Client: The target is a bacterial 5-hydroxyisourate hydrolase, with this sequence: MNHRITPISLLAPLALAATPASAAEISTHVLDLARGVGGRDVPVVLSKRTPTGDWKKIASSRTDQNGRVRSFGDPTSFAPGDYRLDFDMAAYPDRAATPFFPEITVTFRITDAGGHYHVPVVVSPYGYSTYRGN

The starting design is a 63-residue minibinder: SFFDGYEITVEVEPLSERVLVARVTIRDPGGRATEYPLYLHASISDEALARQIEFFIRFLLSQ

The two are predicted to dock like this:
Amino acid sequence: MNHRITPISLLAPLALAATPASAAEISTHVLDLARGVGGRDVPVVLSKRTPTGDWKKIASSRTDQNGRVRSFGDPTSFAPGDYRLDFDMAAYPDRAATPFFPEITVTFRITDAGGHYHVPVVVSPYGYSTYRGN
Amino acid sequence: SFFDGYEITVEVEPLSERVLVARVTIRDPGGRATEYPLYLHASISDEALARQIEFFIRFLLSQ
């Protein structure tokens, strides 16, 4: 299979930046690549690393019908530190019968109390990708 | 032309007999480039590949 490099260039107005909040916001988005849609109803657990190095669950949610968790419940005072998202792909309703990635774990660091930390995952049967989104 | 001042390029290459990677590079107006890998079955048709890359690009831009 041979594919070509095609630059796609489009100039558009810069989107208005969100006003900084006094506390960090954490969100995620699951893309089911094989289906070309968001991964709905995926259980997601948010944990924070304690001073002793253990992980403490601080929130849990499920992705919505578009595969998003827009916020992790409770008032959002996320202090700087190490955080972890755990995606239970084995409980994903539209999963393959034997998913190669039954769970995905992403550790990330919050350095600014007022920042937006969007940490999506893109999942296929052959790999997954994660990154800091907007 | 640029998308909101961003430039998008895609390079596709095999990783193994069963897997290929589509590497999507998004270059911001300041010239910083970020590469996002997408992993696909090597036997994917050209039409399906194009659709999955488009879904991925739209997903990246909606973040």
């Amino acid at each position: 299979m041979n594919h070509r490099i095609t630059p796609i260039s489009l100039l558009a107005p810069l989107a208005l930046a969100a006003t900084p909040a006094s506390a960090a916001e954490i969100s995620t988005h699951v893309l089911d690549l094989a289906r070309g849609v968001g991964g709905r109803d995926v259980p997601v657990v948010l944990s924070k690393r304690t001073p002793t190095g253990d992980w403490k669950k601080i929130a849990s949610s499920r992705t919505d019908q578009n595969g998003r968790v827009r916020s992790f419940g409770d008032p959002t005072s996320f202090a700087p530190g190490d955080y972890r998202l755990d995606f239970d792909m084995a409980a994903y309703p539209d999963r393959a019968a034997t998913p190669f990635f039954p769970e995905i774990t992403v550790t990330f660091r919050i350095t600014d109390a007022g920042g937006h930390y969007h940490v999506p995952v893109v999942v296929s049967p052959y790999g997954y990708s994660t990154y800091r989104g907007n | 032309s640029f998308f909101d001042g961003y430039e998008i390029t895609v390079e596709v290459e095999p990783l193994s007999e069963r897997v290929l990677v589509a590497r999507v590079t998004i270059r911001d107006p300041g010239g910083r480039a970020t590469e996002y890998p997408l992993y696909l079955h090597a036997s994917i048709s050209d039409e399906a590949l194009a659709r999955q890359i488009e879904f991925f690009i739209r997903f990246l831009l909606s973040q």

How does it sit on the target?

Consultant: Every structure and outcome here is computed, and none rests on a binding measurement. The binder's fourth strand lies along the target, with backbone hydrogen bonds from Pro37 to target Ser129 and from Tyr39 to target Ser124. On that strand, Tyr36, Leu38 and His41 meet target Tyr131, Leu33 and Tyr126, respectively.

The binder's helix brings Gln52 against target Leu33, Phe55 against target Gly36, Phe56 against target Val122 and Leu60 against target Tyr131. Its Phe59 nestles among target His29, Leu31, Pro120, Val122 and Tyr131, and the terminal Gln63 hydrogen-bonds to target His29 and His118. The binder's first two strands also touch the target's N-terminal stretch.

Client: What does the swap F2I do, in the binder's first strand?

Consultant: It is predicted to be neutral. Phe2 has no consistent partner on the target, which may be why trading its ring for a branched aliphatic group matters little. The variant cannot be placed reliably, so the contacts of Ile2 are unknown. The starting design remains the template, meaning the best design so far, on which each new variant is built.

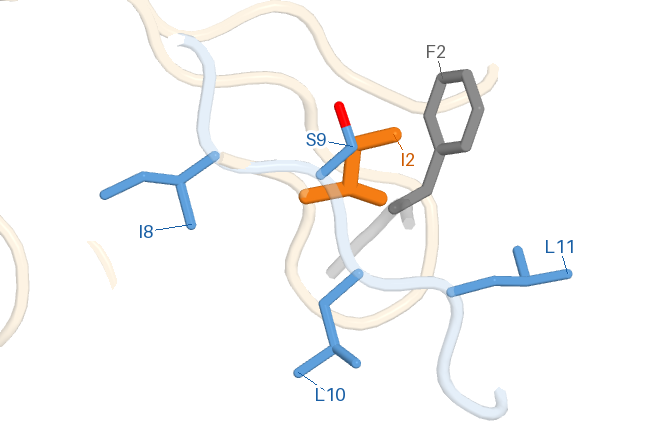
F2I near target Ile8, Ser9, Leu10 and Leu11, with the variant overlaid on the template's pose; close-ups show the old side chain in gray, the new in orange and target residues in blue. Only one of the repeated predictions is pictured each time, with dashes for its possible hydrogen bonds; the text counts only contacts that most of the models share.

Client: And E7I, in the second strand?

Consultant: That too is predicted to be neutral, and the template stays. Glu7 only grazes target Ser9, while Ile7 finds no lasting contact in a shifted pose. A more hydrophobic side chain probably offers little without a surface to bury it against.

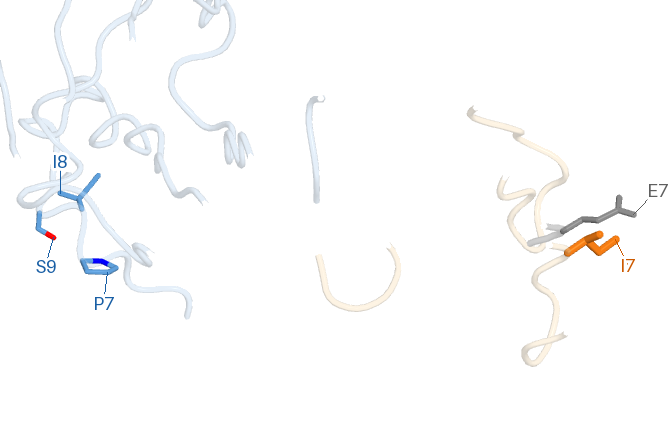
E7I beside target Pro7, Ile8 and Ser9.

Client: What about L38K, in the fourth strand?

Consultant: The swap is predicted to be deleterious. Leu38 rests against Leu33, on a target helix, in a simple hydrophobic pairing. The lysine variant has no dependable pose, but a plausible cost is bringing a charge onto that nonpolar patch. Leu38 is kept.

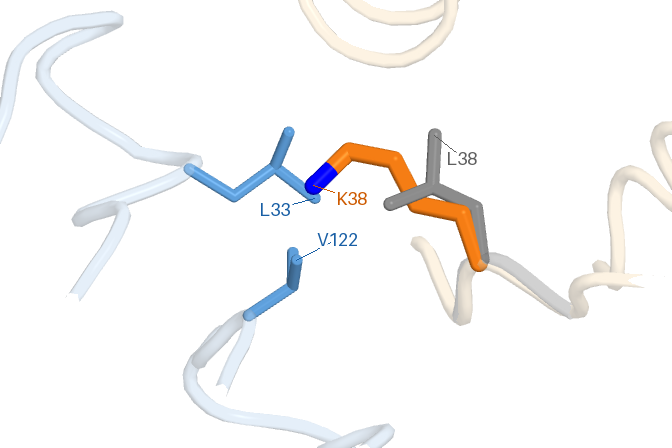
L38K overlaid on the template's pose, with target Leu33 and Val122.

Client: How does H41K fare, further along that strand?

Consultant: It is predicted to be beneficial, and this variant becomes the template. Both histidine and lysine lie against Tyr126, in a target loop, though the pose moves. Lysine can lay its flexible chain across an aromatic ring while its charge sits near the ring face or in water, which may suit this spot.

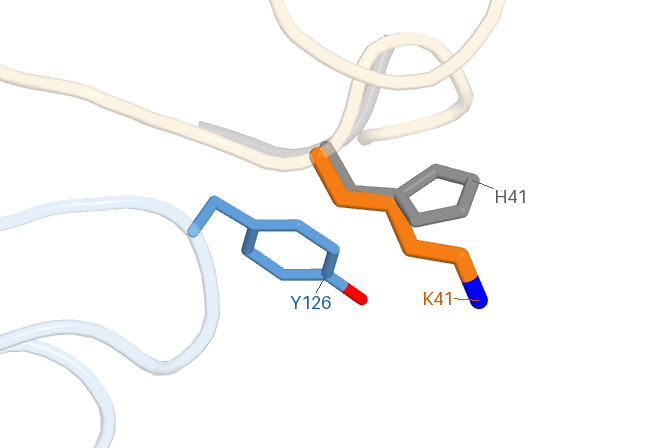
H41K next to target Tyr126.

Client: What happens with V19M, in the third strand?

Consultant: The predicted effect is deleterious, so valine stays. In the template, Val19 also leans on target Tyr126, whereas the methionine variant cannot be positioned with confidence. Methionine is longer and lacks the beta branching that strands favor, and either could matter.

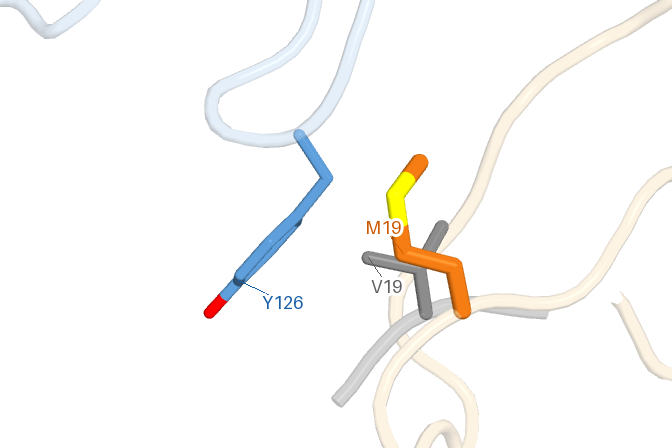
V19M with target Tyr126.

Client: And V19I at the same position?

Consultant: Isoleucine is also predicted to be deleterious and is not adopted. Valine's contact with target Tyr126 again gives way to an uncertain pose. Since isoleucine keeps the beta branch, losing that branch cannot explain both results. Both replacements are larger than valine, which suggests limited room.

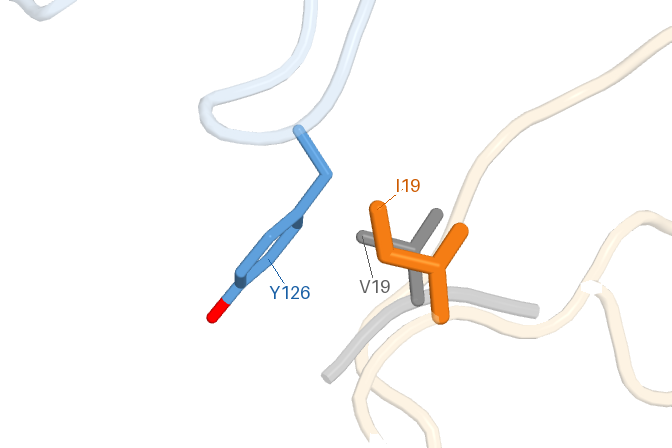
V19I with target Tyr126.

Client: What does F55T do in the binder's helix?

Consultant: It is predicted to be neutral. Phe55 covers target Gly36, and Thr55 touches both Gly36 and Leu31 of the target. The pose shifts, and binder Gln63 gains a backbone hydrogen bond with target Asn134. The large ring appears dispensable, but with no overall gain the template keeps it.

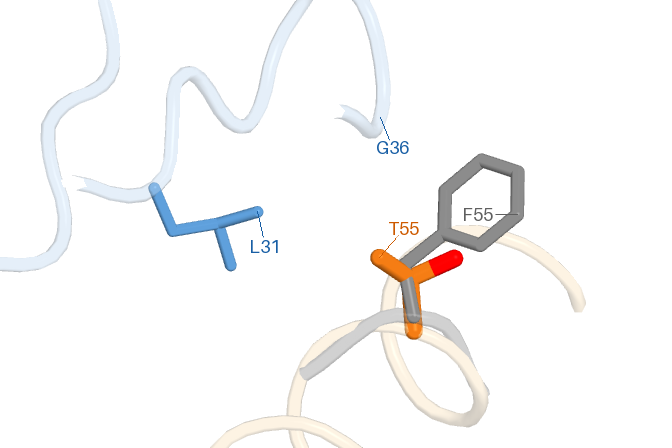
F55T near target Leu31 and Gly36.

Client: Suppose F55R comes together with Q63E, at the binder's C-terminus?

Consultant: The pair is predicted to be neutral, and neither swap is carried forward. In an altered pose, Arg55 still covers target Gly36 and adds a hydrogen bond to the backbone of target Leu33. Glu63 retains glutamine's hydrogen bonds to target His29 and His118. It also forms a salt bridge with target Arg68, makes a backbone hydrogen bond with target Asn134, and lies against target His29, Pro120 and Tyr131. These added contacts bring no net advantage, and the effects of the two swaps cannot be separated.

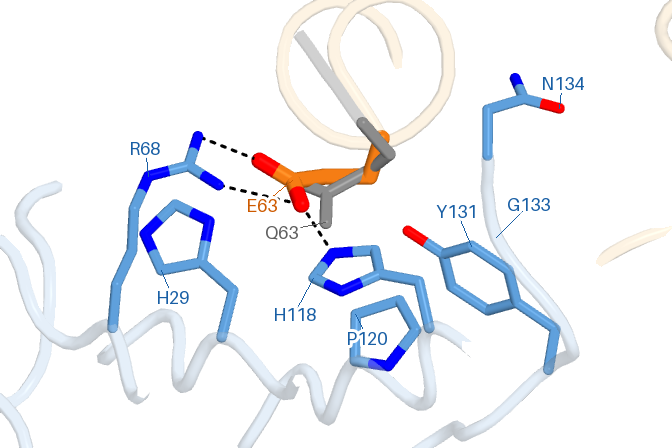
Q63E among target His29, Arg68, His118, Pro120, Tyr131 and Asn134.

Client: Back on the fourth strand, what about K41I?

Consultant: That is predicted to be deleterious, so Lys41 stays. Isoleucine still meets target Tyr126, but the binder moves and its Tyr39 loses contact with target Tyr128. A stiff, branched side chain may fit that ring only at the expense of packing nearby.

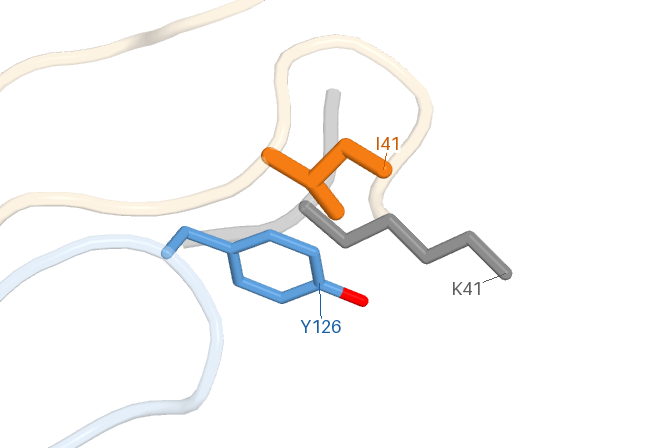
K41I beside target Tyr126.

Client: How does F56V, in the helix, compare with the template?

Consultant: It is predicted to be strongly deleterious. Phe56 presses on Val122, in a target strand, and with valine no reliable pose emerges. The likely reason is that valine is too short to fill the ring's hydrophobic space, and it is also less at home in a helix. Phe56 is retained.

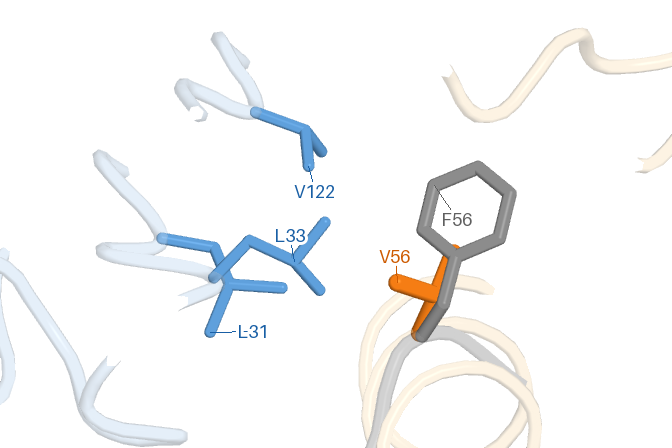
F56V overlaid on the template's pose, with target Leu31, Leu33 and Val122.

Client: And Q52A, one helical turn earlier?

Consultant: This swap is predicted to be deleterious and is left out. Gln52 lies against target Leu33, which alanine scarcely reaches, and the pose changes. A polar residue can still pack through its methylene groups, so the loss of reach probably matters here.

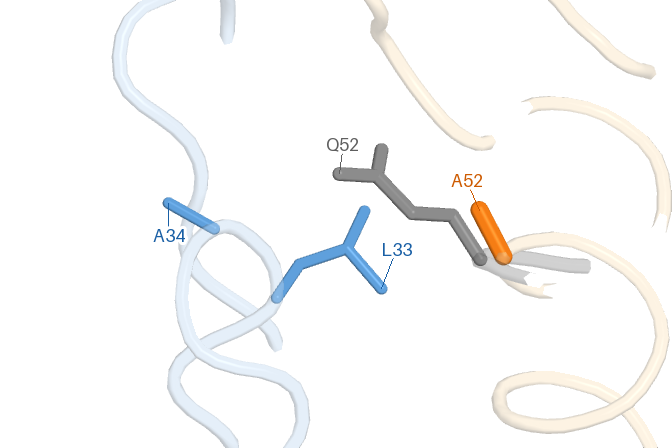
Q52A near target Leu33 and Ala34.

Client: What comes of R18M, in a binder loop, combined with L60I in the helix?

Consultant: Together they are predicted to be strongly beneficial, and both enter the template. Residue 18 only brushes target Tyr126, whether arginine or methionine, and residue 60 sits against target Tyr131 before and after. Elsewhere, binder Leu40 gains contact with target Leu33. These modest differences do not explain so large an effect, and neither swap can be credited alone.

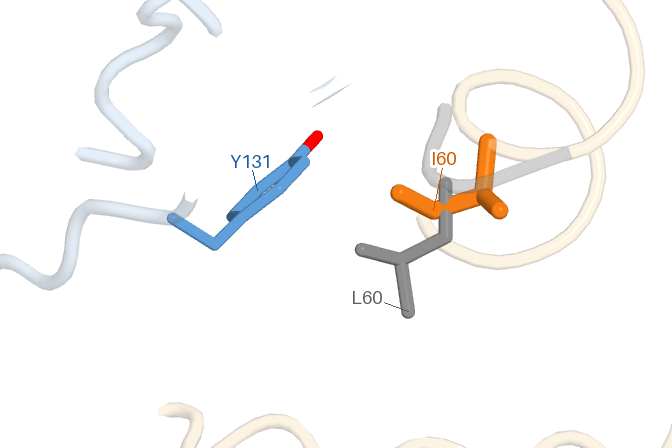
L60I against target Tyr131.

Client: What does K41W do on this template?

Consultant: Tryptophan is predicted to be strongly deleterious. Like lysine, it contacts target Tyr126, but the binder settles differently. Histidine, isoleucine and tryptophan all reach that tyrosine and all rank below lysine, so touching it is not enough. A slender, flexible, positively charged side chain seems preferred, and Lys41 remains.

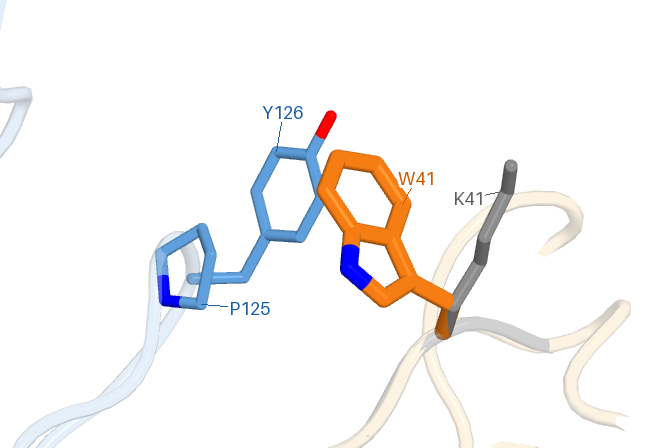
K41W with target Pro125 and Tyr126, the previous binder overlaid on the new pose.

Client: What about F59L, in the helix?

Consultant: It is predicted to be deleterious. In this template Phe59 spans target His29, Leu31 and Pro120, while leucine reaches only Leu31. Binder Gln63 also loses its hydrogen bond to target His118. The broad ring, which is kept, may both fill this site and help position the binder's tail.

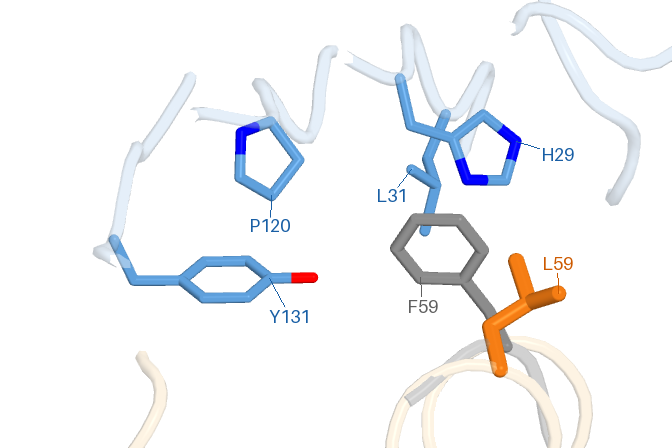
F59L among target His29, Leu31, Pro120 and Tyr131.

Client: And L40F, in the fourth strand?

Consultant: The prediction is strongly deleterious, so Leu40 stays. Either side chain touches target Leu33, and in the variant binder Gln52 even gains a hydrogen bond to the backbone of target Ala34. The contacts do not account for the drop, although crowding by the larger ring is one possibility.

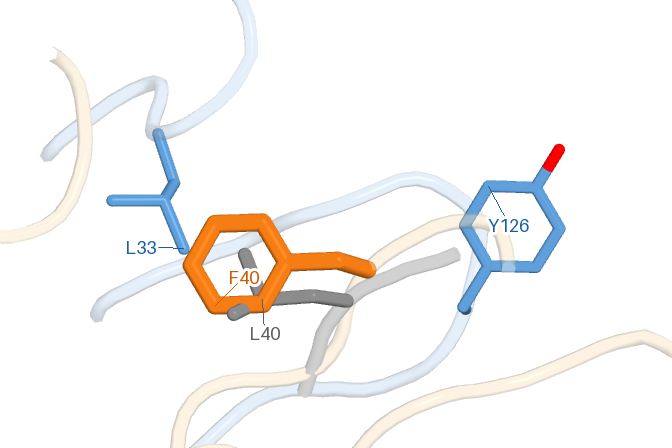
L40F with target Leu33 and Tyr126.

Client: How does Q63D fare?

Consultant: It is predicted to be beneficial and joins the template. Asp63 preserves glutamine's hydrogen bonds to target His29 and His118, fits against both rings, and adds a salt bridge with target Arg68. An acid complements that arginine, yet Glu63 makes the same bridge in a neutral variant. Aspartate's shorter reach may fit better, though the accompanying F55R and the different template cloud that comparison.

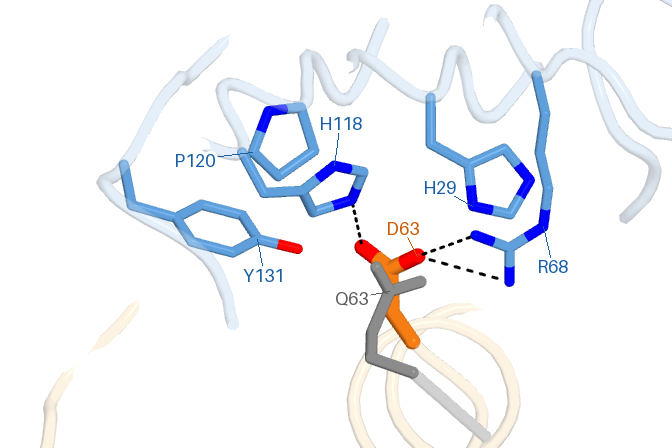
Q63D among target His29, Arg68, His118, Pro120 and Tyr131.

Client: What happens with Y39Q, in the fourth strand?

Consultant: That variant is predicted to be strongly deleterious and is set aside. Tyr39 lies over target Gly127 and Tyr128. Glutamine keeps the backbone hydrogen bond to target Ser124 and touches target Tyr126 and Gly127, but trades packing against Tyr128 for a hydrogen bond to its backbone. Binder Pro37 also stops packing against target Ser129, while binder Ser62 gains a backbone hydrogen bond to target Arg68. The new polar contacts apparently cannot replace the aromatic surface.

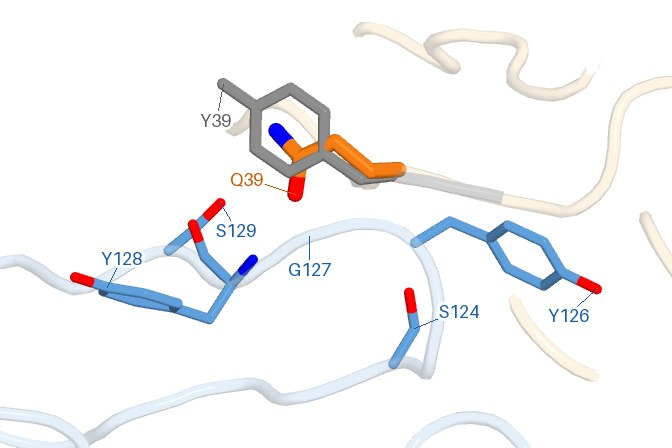
Y39Q beside target Ser124, Tyr126, Gly127, Tyr128 and Ser129.

Client: And Y36P, on the same strand?

Consultant: Proline is predicted to be strongly deleterious here, and Tyr36 is kept. Both residues contact target Tyr131. Binder Met18 and Lys41 pick up contacts with target Tyr126 and Pro125, respectively, while binder Phe59 loses target Val30. Proline removes the aromatic ring and a backbone NH, and directly before binder Pro37 it may distort the strand.

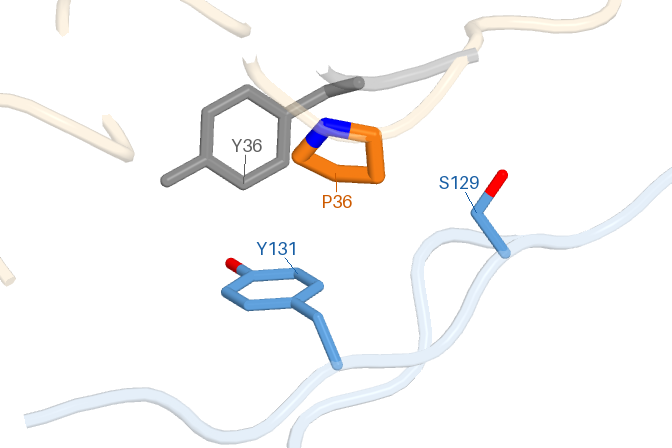
Y36P near target Ser129 and Tyr131.

Client: What does F59D do?

Consultant: It is predicted to be deleterious, leaving the template unchanged. Phe59 here contacts target His29, Val30, Leu31, Pro120 and Val122. Aspartate keeps only Leu31 as a packing partner, while hydrogen-bonding to His29 and forming a salt bridge with target Arg68. Binder Phe55 leaves target Arg35 and gains target Leu31, Leu33 and Val37. Binder Asp63 loses its hydrogen bond to target His29 and its packing against target His118, so the two acids may be competing for one polar site while nonpolar surface goes uncovered.

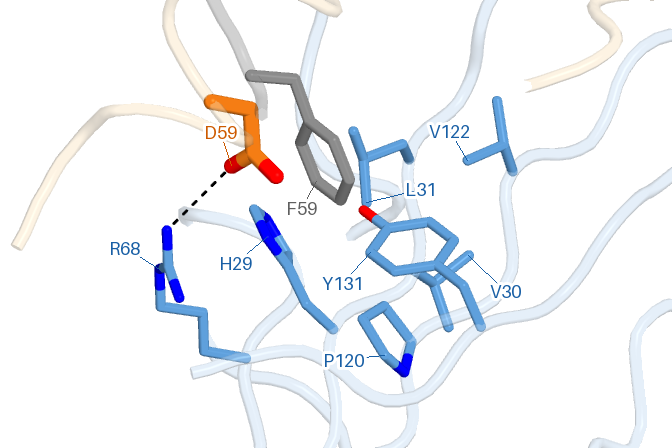
F59D among target His29, Val30, Leu31, Arg68, Pro120, Val122 and Tyr131.

Client: Which design ranks highest overall?

Consultant: The one carrying R18M, H41K, L60I and Q63D. It ranks far above the start, and its interface is predicted with confidence. Its sequence is: SFFDGYEITVEVEPLSEMVLVARVTIRDPGGRATEYPLYLKASISDEALARQIEFFIRFILSD

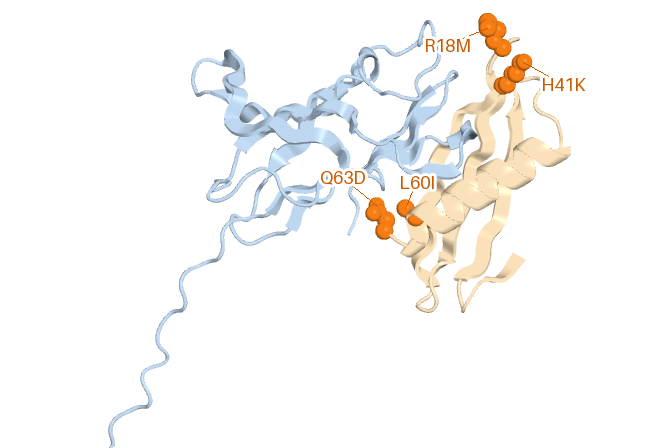
The whole final complex, with the target in pale blue, the binder in pale orange and the side chains that differ from the start as orange spheres.

Client: So what does this target want from a binder?

Consultant: The predictions favor a strand and a helix that together cover a largely nonpolar surface. The strand makes backbone hydrogen bonds to target Ser124 and Ser129, with binder Tyr36 against target Tyr131 and binder Tyr39 over target Gly127 and Tyr128. Binder Leu38, Leu40 and Gln52 gather around target Leu33. At target Tyr126, the preferred partners are a compact valine at binder position 19 and a flexible lysine at 41.

On the helix, the predictions favor phenylalanines at 56 and 59 over target Leu31 and Val122. Binder Ile60, against target Tyr131, is supported only as a pair with Met18. At position 63, a short acid suits target His29, His118 and Arg68. Binder positions 2, 7 and 55 appear tolerant of the swaps tried.

The predictions argue against shrinking binder residues 52, 56 or 59, enlarging 19 or 40, placing charge at 38 or 59, or using proline at 36, glutamine at 39, or isoleucine or tryptophan at 41. They favor added hydrogen bonds and salt bridges only where the existing packing is preserved.